The target was universal stress protein F from Alphaproteobacteria.

Target sequence: MYKCVLLPLDLNESSTWEKALTAARDICQSSDGTLHVMTVLPDYGMTIVGQYFPEGAEGDALEAALAELKKITAAHVGTEVALEHIVVQGTIHDQILAAAERIDTDLIVMAARRPGFADFLLGDTAYKVVRRYSHSVMIVRA

Starting nanobody, numbered sequentially along the chain: DVQLQASGGGSVQAGGSLRLSCVASQNDVKFFGMGWYRQVPGSQRERVALIIFSRIKYAGSVEGRFTISRDNAKNSIYLQMNNLKPEDSAVYYCRAMSEHDYWGQGTQVTVSS

Backbone model:
């Protein structure tokens, strides 16, 4: 049924994505699909403030984010599901949609998070993804 | 709107110690990275110590002498600087990384021989 599942994670809110990760893992296991776990970092180089950006700082953040994703999936997914990791920079909902198009995703699984985190406030990121994505979206509440 | 307040700079003799502090103005903003950079006039800022998620990185020139630590309850970071050398003299800036990139005003460290 679902062969290519995309799961964006907010690495700052570990308690809010565990159920979504479990759900996405179980779906991929039952359908023999691939789980793509992603996170989106800010792109500071696109602003006037980012014009003078110290060398290495961006690379350090990307490397650390990838390492953190791999640590999380090793602990929660293991080796039973085909797994890919994606770290990108930019606007969160745009990067989710771009990744979904690039890998031909057939299901996006998203965690619902506590109010007050701008990326998911009032379902802001999920709302923007659901409005624009042409295939299935699963919202997992914590 | 986040403001970073850096403090703890000053003048010390070579071999001395200083402890820098940086406190963020808002407790409800979560930072995936925080750290210290330094700048000598006419040069680019260089990374001194950086915590990103669970990883810590130091510049080679300070490893073993400087220790970065973080207090999430106070939304603050610290830099313990031991065995200071004249080449450590600089303005030290704290940085906090979230959806936006925040920098403090800086605190002067001067190490005399």
């Amino acid at each position: 049924m679902y062969k290519c599942v995309l799961l964006p994670l907010d690495l700052n809110e570990s308690s809010t994505w565990e159920k979504a990760l479990t759900a996405a893992r179980d779906i991929c296991q039952s359908s023999d699909g691939t789980l793509h776990v992603m996170t989106v970092l800010p792109d500071y180089g696109m602003t006037i403030v980012g014009q003078y950006f110290p060398e290495g700082a961006e690379g350090d953040a990307l490397e650390a984010a990838l390492a953190e994703l791999k640590k999380i999936t090793a602990a929660h997914v293991g080796t039973e599901v085909a797994l890919e990791h994606i770290v990108v920079q930019g606007t969160i909902h745009d990067q989710i949609l771009a990744a979904a198009e690039r890998i031909d995703t057939d299901l996006i699984v998203m965690a619902a998070r506590r109010p007050g985190f701008a990326d998911f406030l009032l379902g802001d990121t999920a709302y923007k993804v659901v409005r624009r994505y042409s295939h299935s979206v699963m919202i997992v509440r914590a | 709107d986040v403001q970073l307040q850096a403090s703890g700079g000053g003048s010390v003799q070579a071999g001395g110690s200083l402890r820098l502090s940086c406190v963020a103005s808002q407790n409800d903003v979560k930072f995936f990275g925080m750290g210290w950079y330094r700048q000598v006039p006419g040069s680019q800022r260089e990374r001194v110590a950086l915590i990103i998620f669970s990883r810590i990185k130091y510049a080679g020139s300070v490893e073993g002498r400087f220790t970065i630590s973080r207090d999430n309850a106070k939304n603050s970071i610290y830099l313990q600087m031991n065995n200071l050398k004249p080449e450590d003299s600089a303005v030290y800036y704290c940085r906090a990384m979230s959806e936006h990139d925040y920098w403090g005003q800086g605190t002067q460290v001067t190490v005399s021989s």

Every structure and effect described here came from computational prediction, and none was measured.

The first variant was K30->R + K57->R. Binder K30 in CDR1 had formed a salt bridge with target E13, and binder K57 in CDR2 had paired with target D60 and E63. The predicted effect on binding was negative, so the starting sequence remained the working design. The variant could not be placed reliably on the target. Both substitutions preserved positive charge, which suggested that charge alone was not enough at one or both sites.

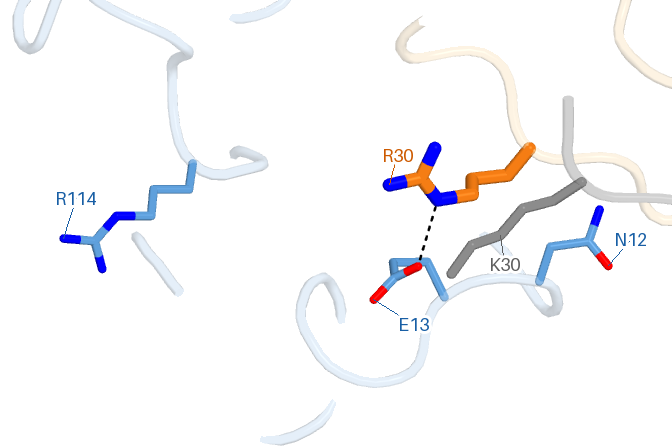
Binder K30->R near target N12, E13 and R114, with the old side chain in gray, the new one in orange and target residues in blue. In every panel, a dashed line is a polar contact in that particular model; the discussion ignores those that don't recur across predictions.

In F53->A + K57->R, the same substitution of the lysine facing target D60 and E63 was joined by one at binder F53, a CDR2 residue that had rested against target L11, L41, A64 and A65. Predicted binding deteriorated, and the pair was dropped. No dependable structure emerged. Removing a large ring from a hydrophobic patch was a plausible cost, though it could not be separated from the arginine's effect.

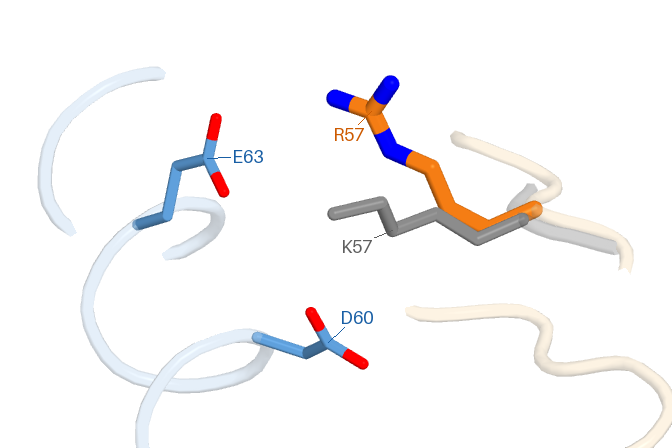
Binder K57->R with target D60 and E63, the variant superimposed on the earlier design's pose.

F31->L + D101->Y altered a CDR1 residue that had only grazed target N12 and a CDR3 residue that had lain against target Y44. In the model, this rendered the binder neither more nor less potent at binding, and it was not kept. Binder L31 stayed marginal, while Y101 touched target Y44 and the target's own F53. The added aromatic contact brought no evident net benefit.

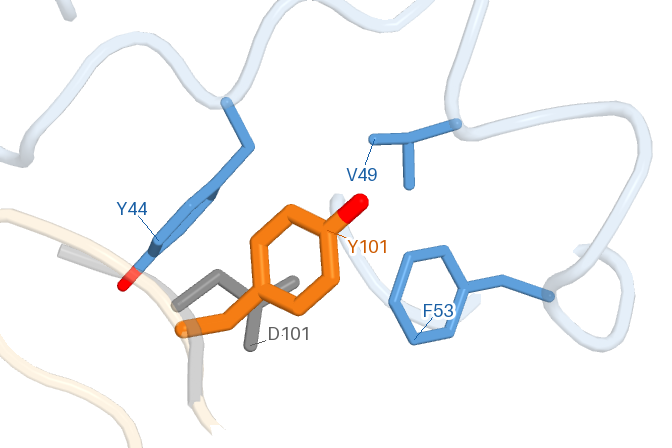
Binder D101->Y with target Y44, V49 and F53.

Next came F32->I + M97->V. Binder F32 in CDR1 had packed against target P42, while M97 in CDR3 had brushed target Y44, A57 and A61. The model suggested that the pair left affinity lower than before, and it was discarded. The new contacts were uncertain. Both replacements were shorter and branched near the backbone, so either might have failed to reach the target surface.

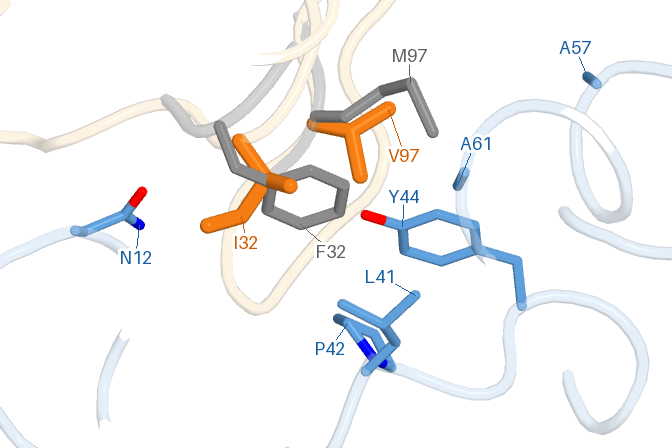
Binder F32->I + M97->V, overlaid on the earlier design's pose, with target N12, L41, P42, Y44, A57 and A61.

K30->N + F31->Y replaced the CDR1 lysine paired with target E13 and its neighbor, which had lightly touched target N12. The computed effect on binding was neutral, and the working design stayed as it was. No trustworthy arrangement of the complex was available to explain this, but tolerance of an uncharged residue at binder position 30 hinted that its salt bridge was dispensable.

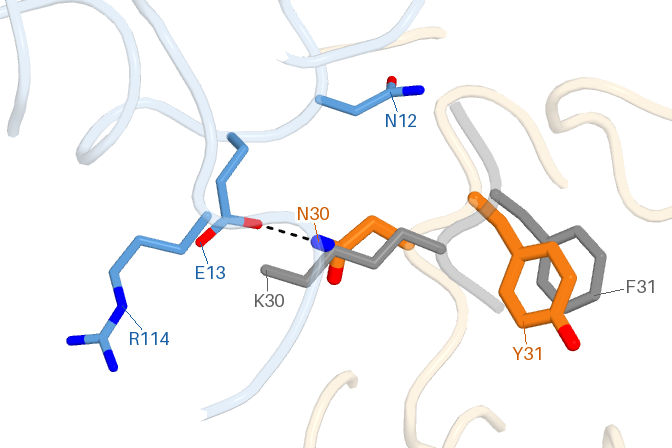
Binder K30->N + F31->Y with target N12, E13 and R114.

R55->Q changed a CDR2 arginine that had formed a salt bridge with target E63 and leaned on target A64. Modelled binding improved, and this variant became the working design. Binder Q55 lay against target A64 and A67 and hydrogen bonded to E68. Nearby, binder S54 gained a hydrogen bond to target K71, and binder R47 packed against target D60, although binder K57 lost its salt bridge there. The shorter, neutral amide probably fitted this stretch of helix better, covering its alanines while still offering a hydrogen bond.

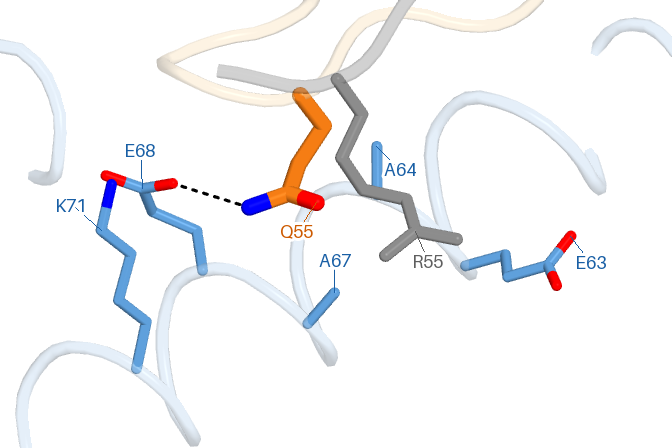
Binder R55->Q with target E63, A64, A67, E68 and K71.

S98->G + D101->E involved CDR3 residues that both met target Y44, the serine through a backbone hydrogen bond and the aspartate through packing. The pair was predicted to make the binder no more and no less potent at binding, and it was not adopted. Binder G98 kept the hydrogen bond, which needed no serine side chain, and E101 kept the packing. The unchanged contacts were consistent with the unchanged outcome.

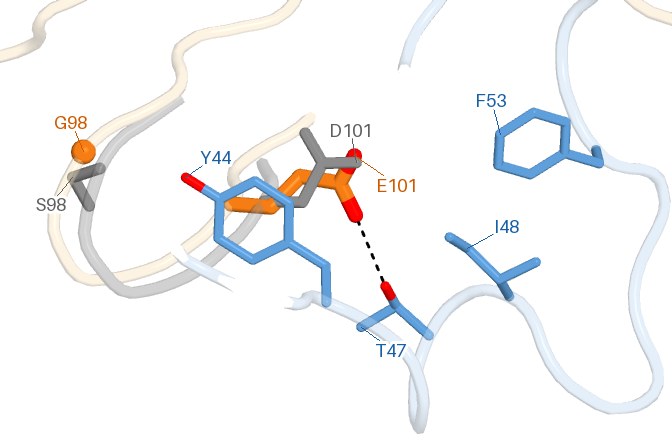
Binder S98->G + D101->E with target Y44, T47, I48 and F53.

The next variant was K30->S + R95->F. In the working design, binder K30 had packed against target N12, hydrogen bonded to its backbone and paired with target E13, while R95 in CDR3 had only skimmed target Y44 and A57. The model put affinity higher than before, and both substitutions were carried forward.

Binder S30 made only a faint contact with target N12, but F95 settled against target P54, and binder K57 regained its salt bridge with target D60. Binder M97 and D101 lost their packing against target Y44, as did binder W103 against target F53. Trading a poorly engaged charge for a ring on a nonpolar surface may have helped, though neither substitution was tested alone.

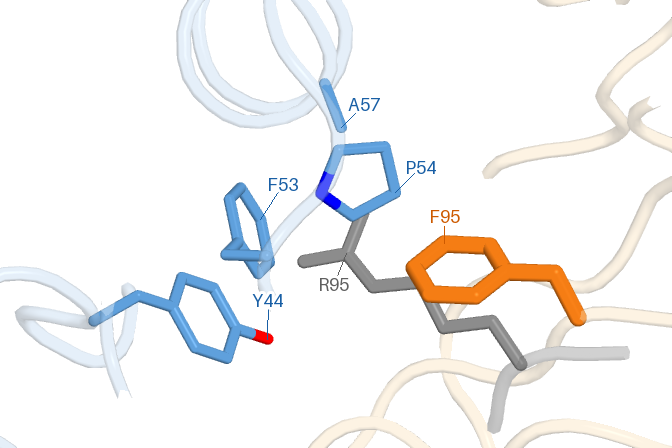
Binder R95->F with target Y44, F53, P54 and A57.

S98->G + D101->E was then applied to the new working design, where binder S98 still made its backbone hydrogen bond to target Y44 but D101 lay against target F53. Predicted binding improved, and the pair joined the working design. Binder G98 retained the hydrogen bond, E101 reached target Y44 despite approaching the like charge of target E58, and binder M97 gained contact with target A61. The longer glutamate may have restored packing that the aspartate had lost in this background, although glycine's flexibility could also have contributed. The value of the same substitutions thus depended on the surrounding sequence.

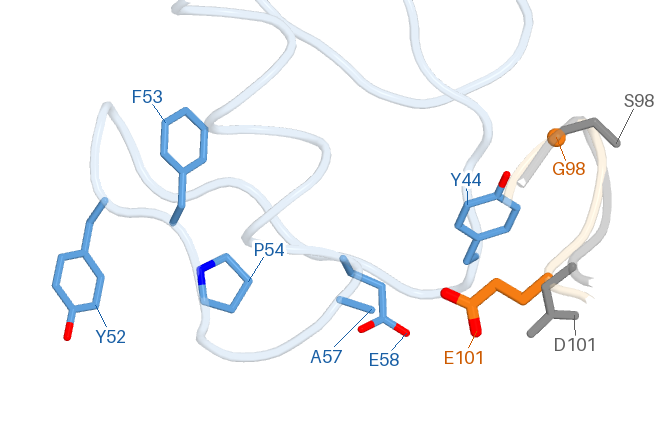
Binder S98->G + D101->E with target Y44, Y52, F53, P54, A57 and E58.

S54->M + K57->R changed CDR2, where the serine had hydrogen bonded to target E68 and K71 and the lysine had paired with target D60 and E63. The predicted effect on binding was strongly negative, and the variant was rejected. Binder R57 preserved the salt bridges, but M54 found no stable partner. Binder F53 also lost contact with target E68, and Q55 with target A67. Loss of the serine's hydrogen bonds was a likely cause, although K57->R, present in earlier setbacks too, could not be cleared.

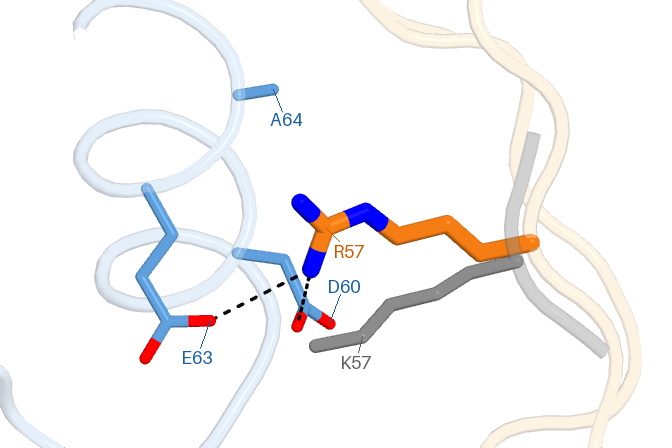
Binder K57->R with target D60, E63 and A64.

In M97->V + G98->T, the CDR3 methionine had packed against target Y44 and A61, and the glycine's backbone had bonded to target Y44. The model suggested that affinity fell far below that of the working design, which was retained. The bound geometry was too uncertain to supply an explanation. Adjacent beta-branched residues might have restricted the loop, and valine lacked methionine's reach.

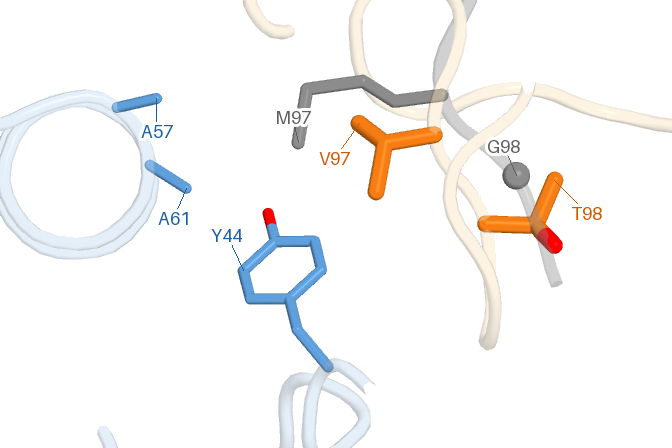
Binder M97->V + G98->T with target Y44, A57 and A61.

F53->L replaced the binder's CDR2 ring that had nestled among target L11, L41, A64, A65 and E68. It rendered the binder much less potent in predicted binding and was not kept. Leucine still touched target L11, A65 and E68 but no longer L41 or A64. Binder S54 also lost its backbone hydrogen bond to target E68, and Q55 its packing against target A67. Hydrophobicity alone seemed insufficient: the broad ring probably both filled the patch and positioned its neighbors.

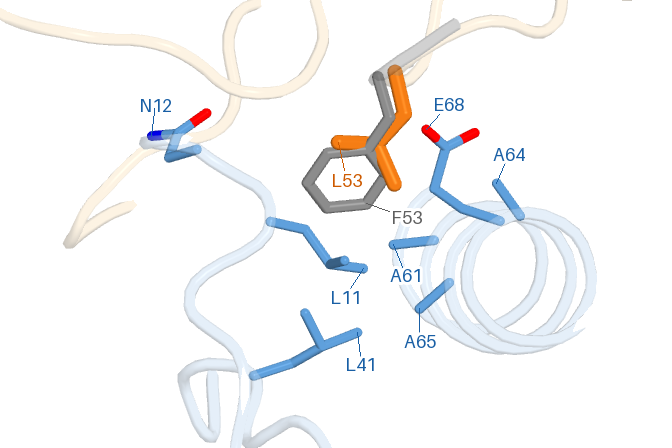
Binder F53->L with target L11, N12, L41, A61, A64, A65 and E68.

F32->W enlarged the CDR1 ring that had sat against target P42 and Y44. The modelled effect on binding was strongly negative, so phenylalanine stayed. Tryptophan kept those contacts and added target N12 and A61, but binder M97 lost its hold on A61, and binder F95 came away from target A57, its partner in the working design. The larger ring may have crowded CDR3, gaining contacts at the expense of the overall fit.

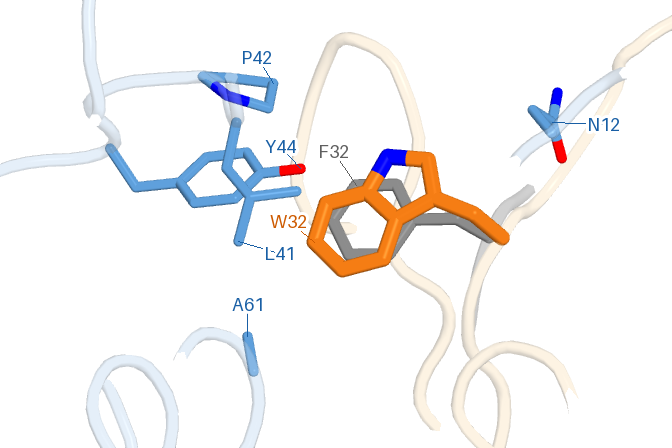
Binder F32->W with target N12, L41, P42, Y44 and A61.

Q55->L + G98->A exchanged the CDR2 glutamine that had covered target A64 and A67 and bonded to E68, along with the CDR3 glycine bonded to target Y44. Computed binding deteriorated, and the pair was set aside. Binder A98 kept the backbone hydrogen bond. Binder L55 lay against target E63 and A64 with no bond to E68, and S54 lost its bond to target K71. The weakened polar network offered a likely reason, though a cost from alanine remained possible.

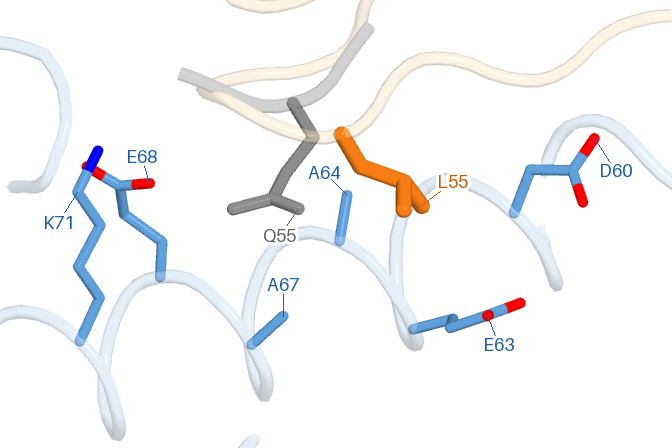
Binder Q55->L with target D60, E63, A64, A67, E68 and K71.

L50->D changed a CDR2 leucine that had rested against target D60. According to the model, it left affinity lower than before, and leucine was retained. The new aspartate placed a negative charge close to that of target D60, so repulsion and the loss of packing probably accounted for the decline.

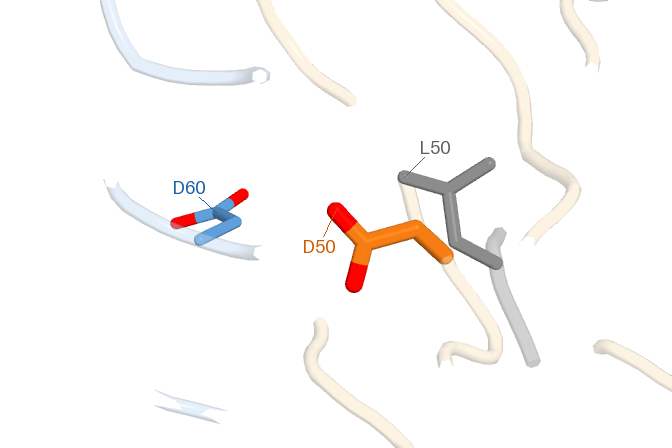
Binder L50->D with target D60.

Q55->Y altered only the binder glutamine that had contacted target A64, A67 and E68. Its predicted effect on binding was strongly negative, and the working design was unchanged. Tyrosine touched target A64 and hydrogen bonded to E63, while binder M97 lost contact with target A61. Like arginine and leucine at this position, it engaged target E63 in place of A67 and E68, suggesting that glutamine's advantage lay in which partners it reached.

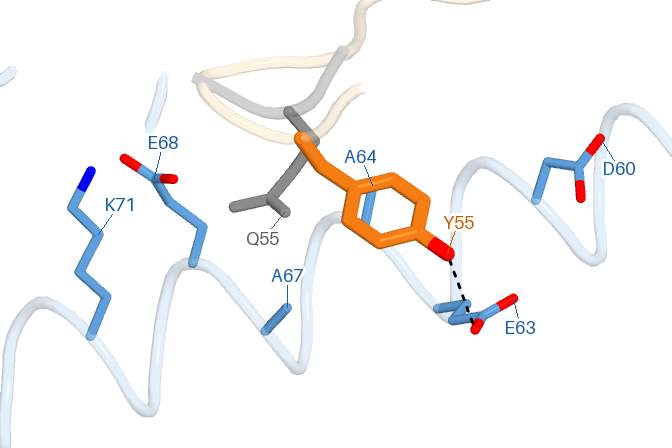
Binder Q55->Y with target D60, E63, A64, A67, E68 and K71.

In I52->M + F95->P, the CDR2 isoleucine had packed against target D60, A61 and A64, and the CDR3 phenylalanine against target A57. Predicted binding deteriorated sharply, and the pair was dropped. The binder shifted on the target, with M52 touching only target A61 and A64 and P95 making no lasting contact. Binder G98 and E101 both lost their interactions with target Y44. Proline may have distorted the base of CDR3, but its share could not be separated from methionine's.

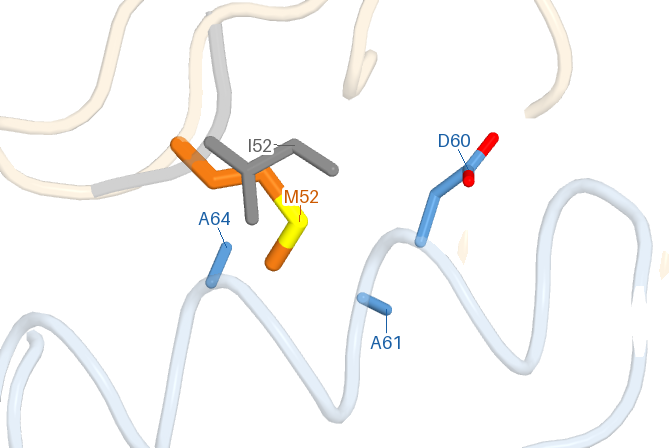
Binder I52->M with target D60, A61 and A64.

The best design overall carried K30->S + R55->Q + R95->F + S98->G + D101->E. It was predicted to bind far better than the starting nanobody, with moderate confidence in the modelled interface.

Final sequence: DVQLQASGGGSVQAGGSLRLSCVASQNDVSFFGMGWYRQVPGSQRERVALIIFSQIKYAGSVEGRFTISRDNAKNSIYLQMNNLKPEDSAVYYCFAMGEHEYWGQGTQVTVSS

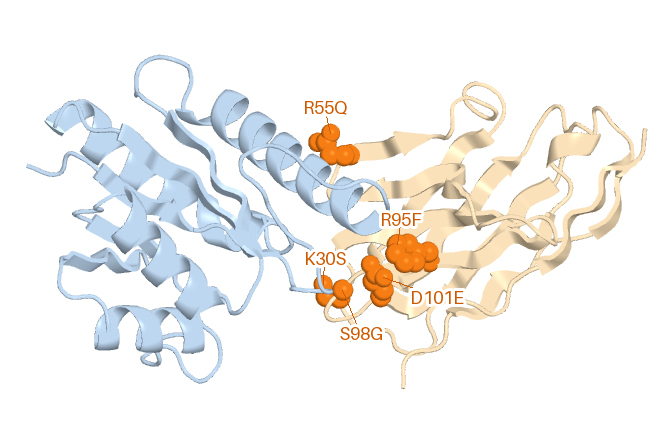
The whole final complex, with the target in pale blue, the binder in pale orange and side chains that differ from the start as orange spheres.

Taken together, the predictions favored a binder whose CDR2 closely followed the target helix around D60 to K71. At binder position 53 they preferred phenylalanine, spanning target L11, L41 and the helix alanines. Beside it they favored a small hydrogen-bonding serine at 54, facing target E68 and K71, and a neutral glutamine at 55, reaching target A67 and E68. Binder L50 and I52 supplied aliphatic packing, while framework R47 and CDR2 K57 supplied positive charge for the acidic patch of target D60 and E63.

Around target P42, Y44, A57 and A61, the favored binder had phenylalanines at 32 and 95, a long flexible methionine at 97, and G98 with E101, a pair that helped only once S30 and F95 were present. The salt bridge from binder position 30 appeared unnecessary. The predictions argued against shrinking binder F53, enlarging binder F32, putting tyrosine at binder position 55, or placing an acid at binder position 50 beside target D60. With less certainty, because the substitutions came in pairs, they also disfavored arginine at binder position 57, methionine at 52 or 54, leucine at 55, and proline at 95 or beta-branched residues at 97 and 98.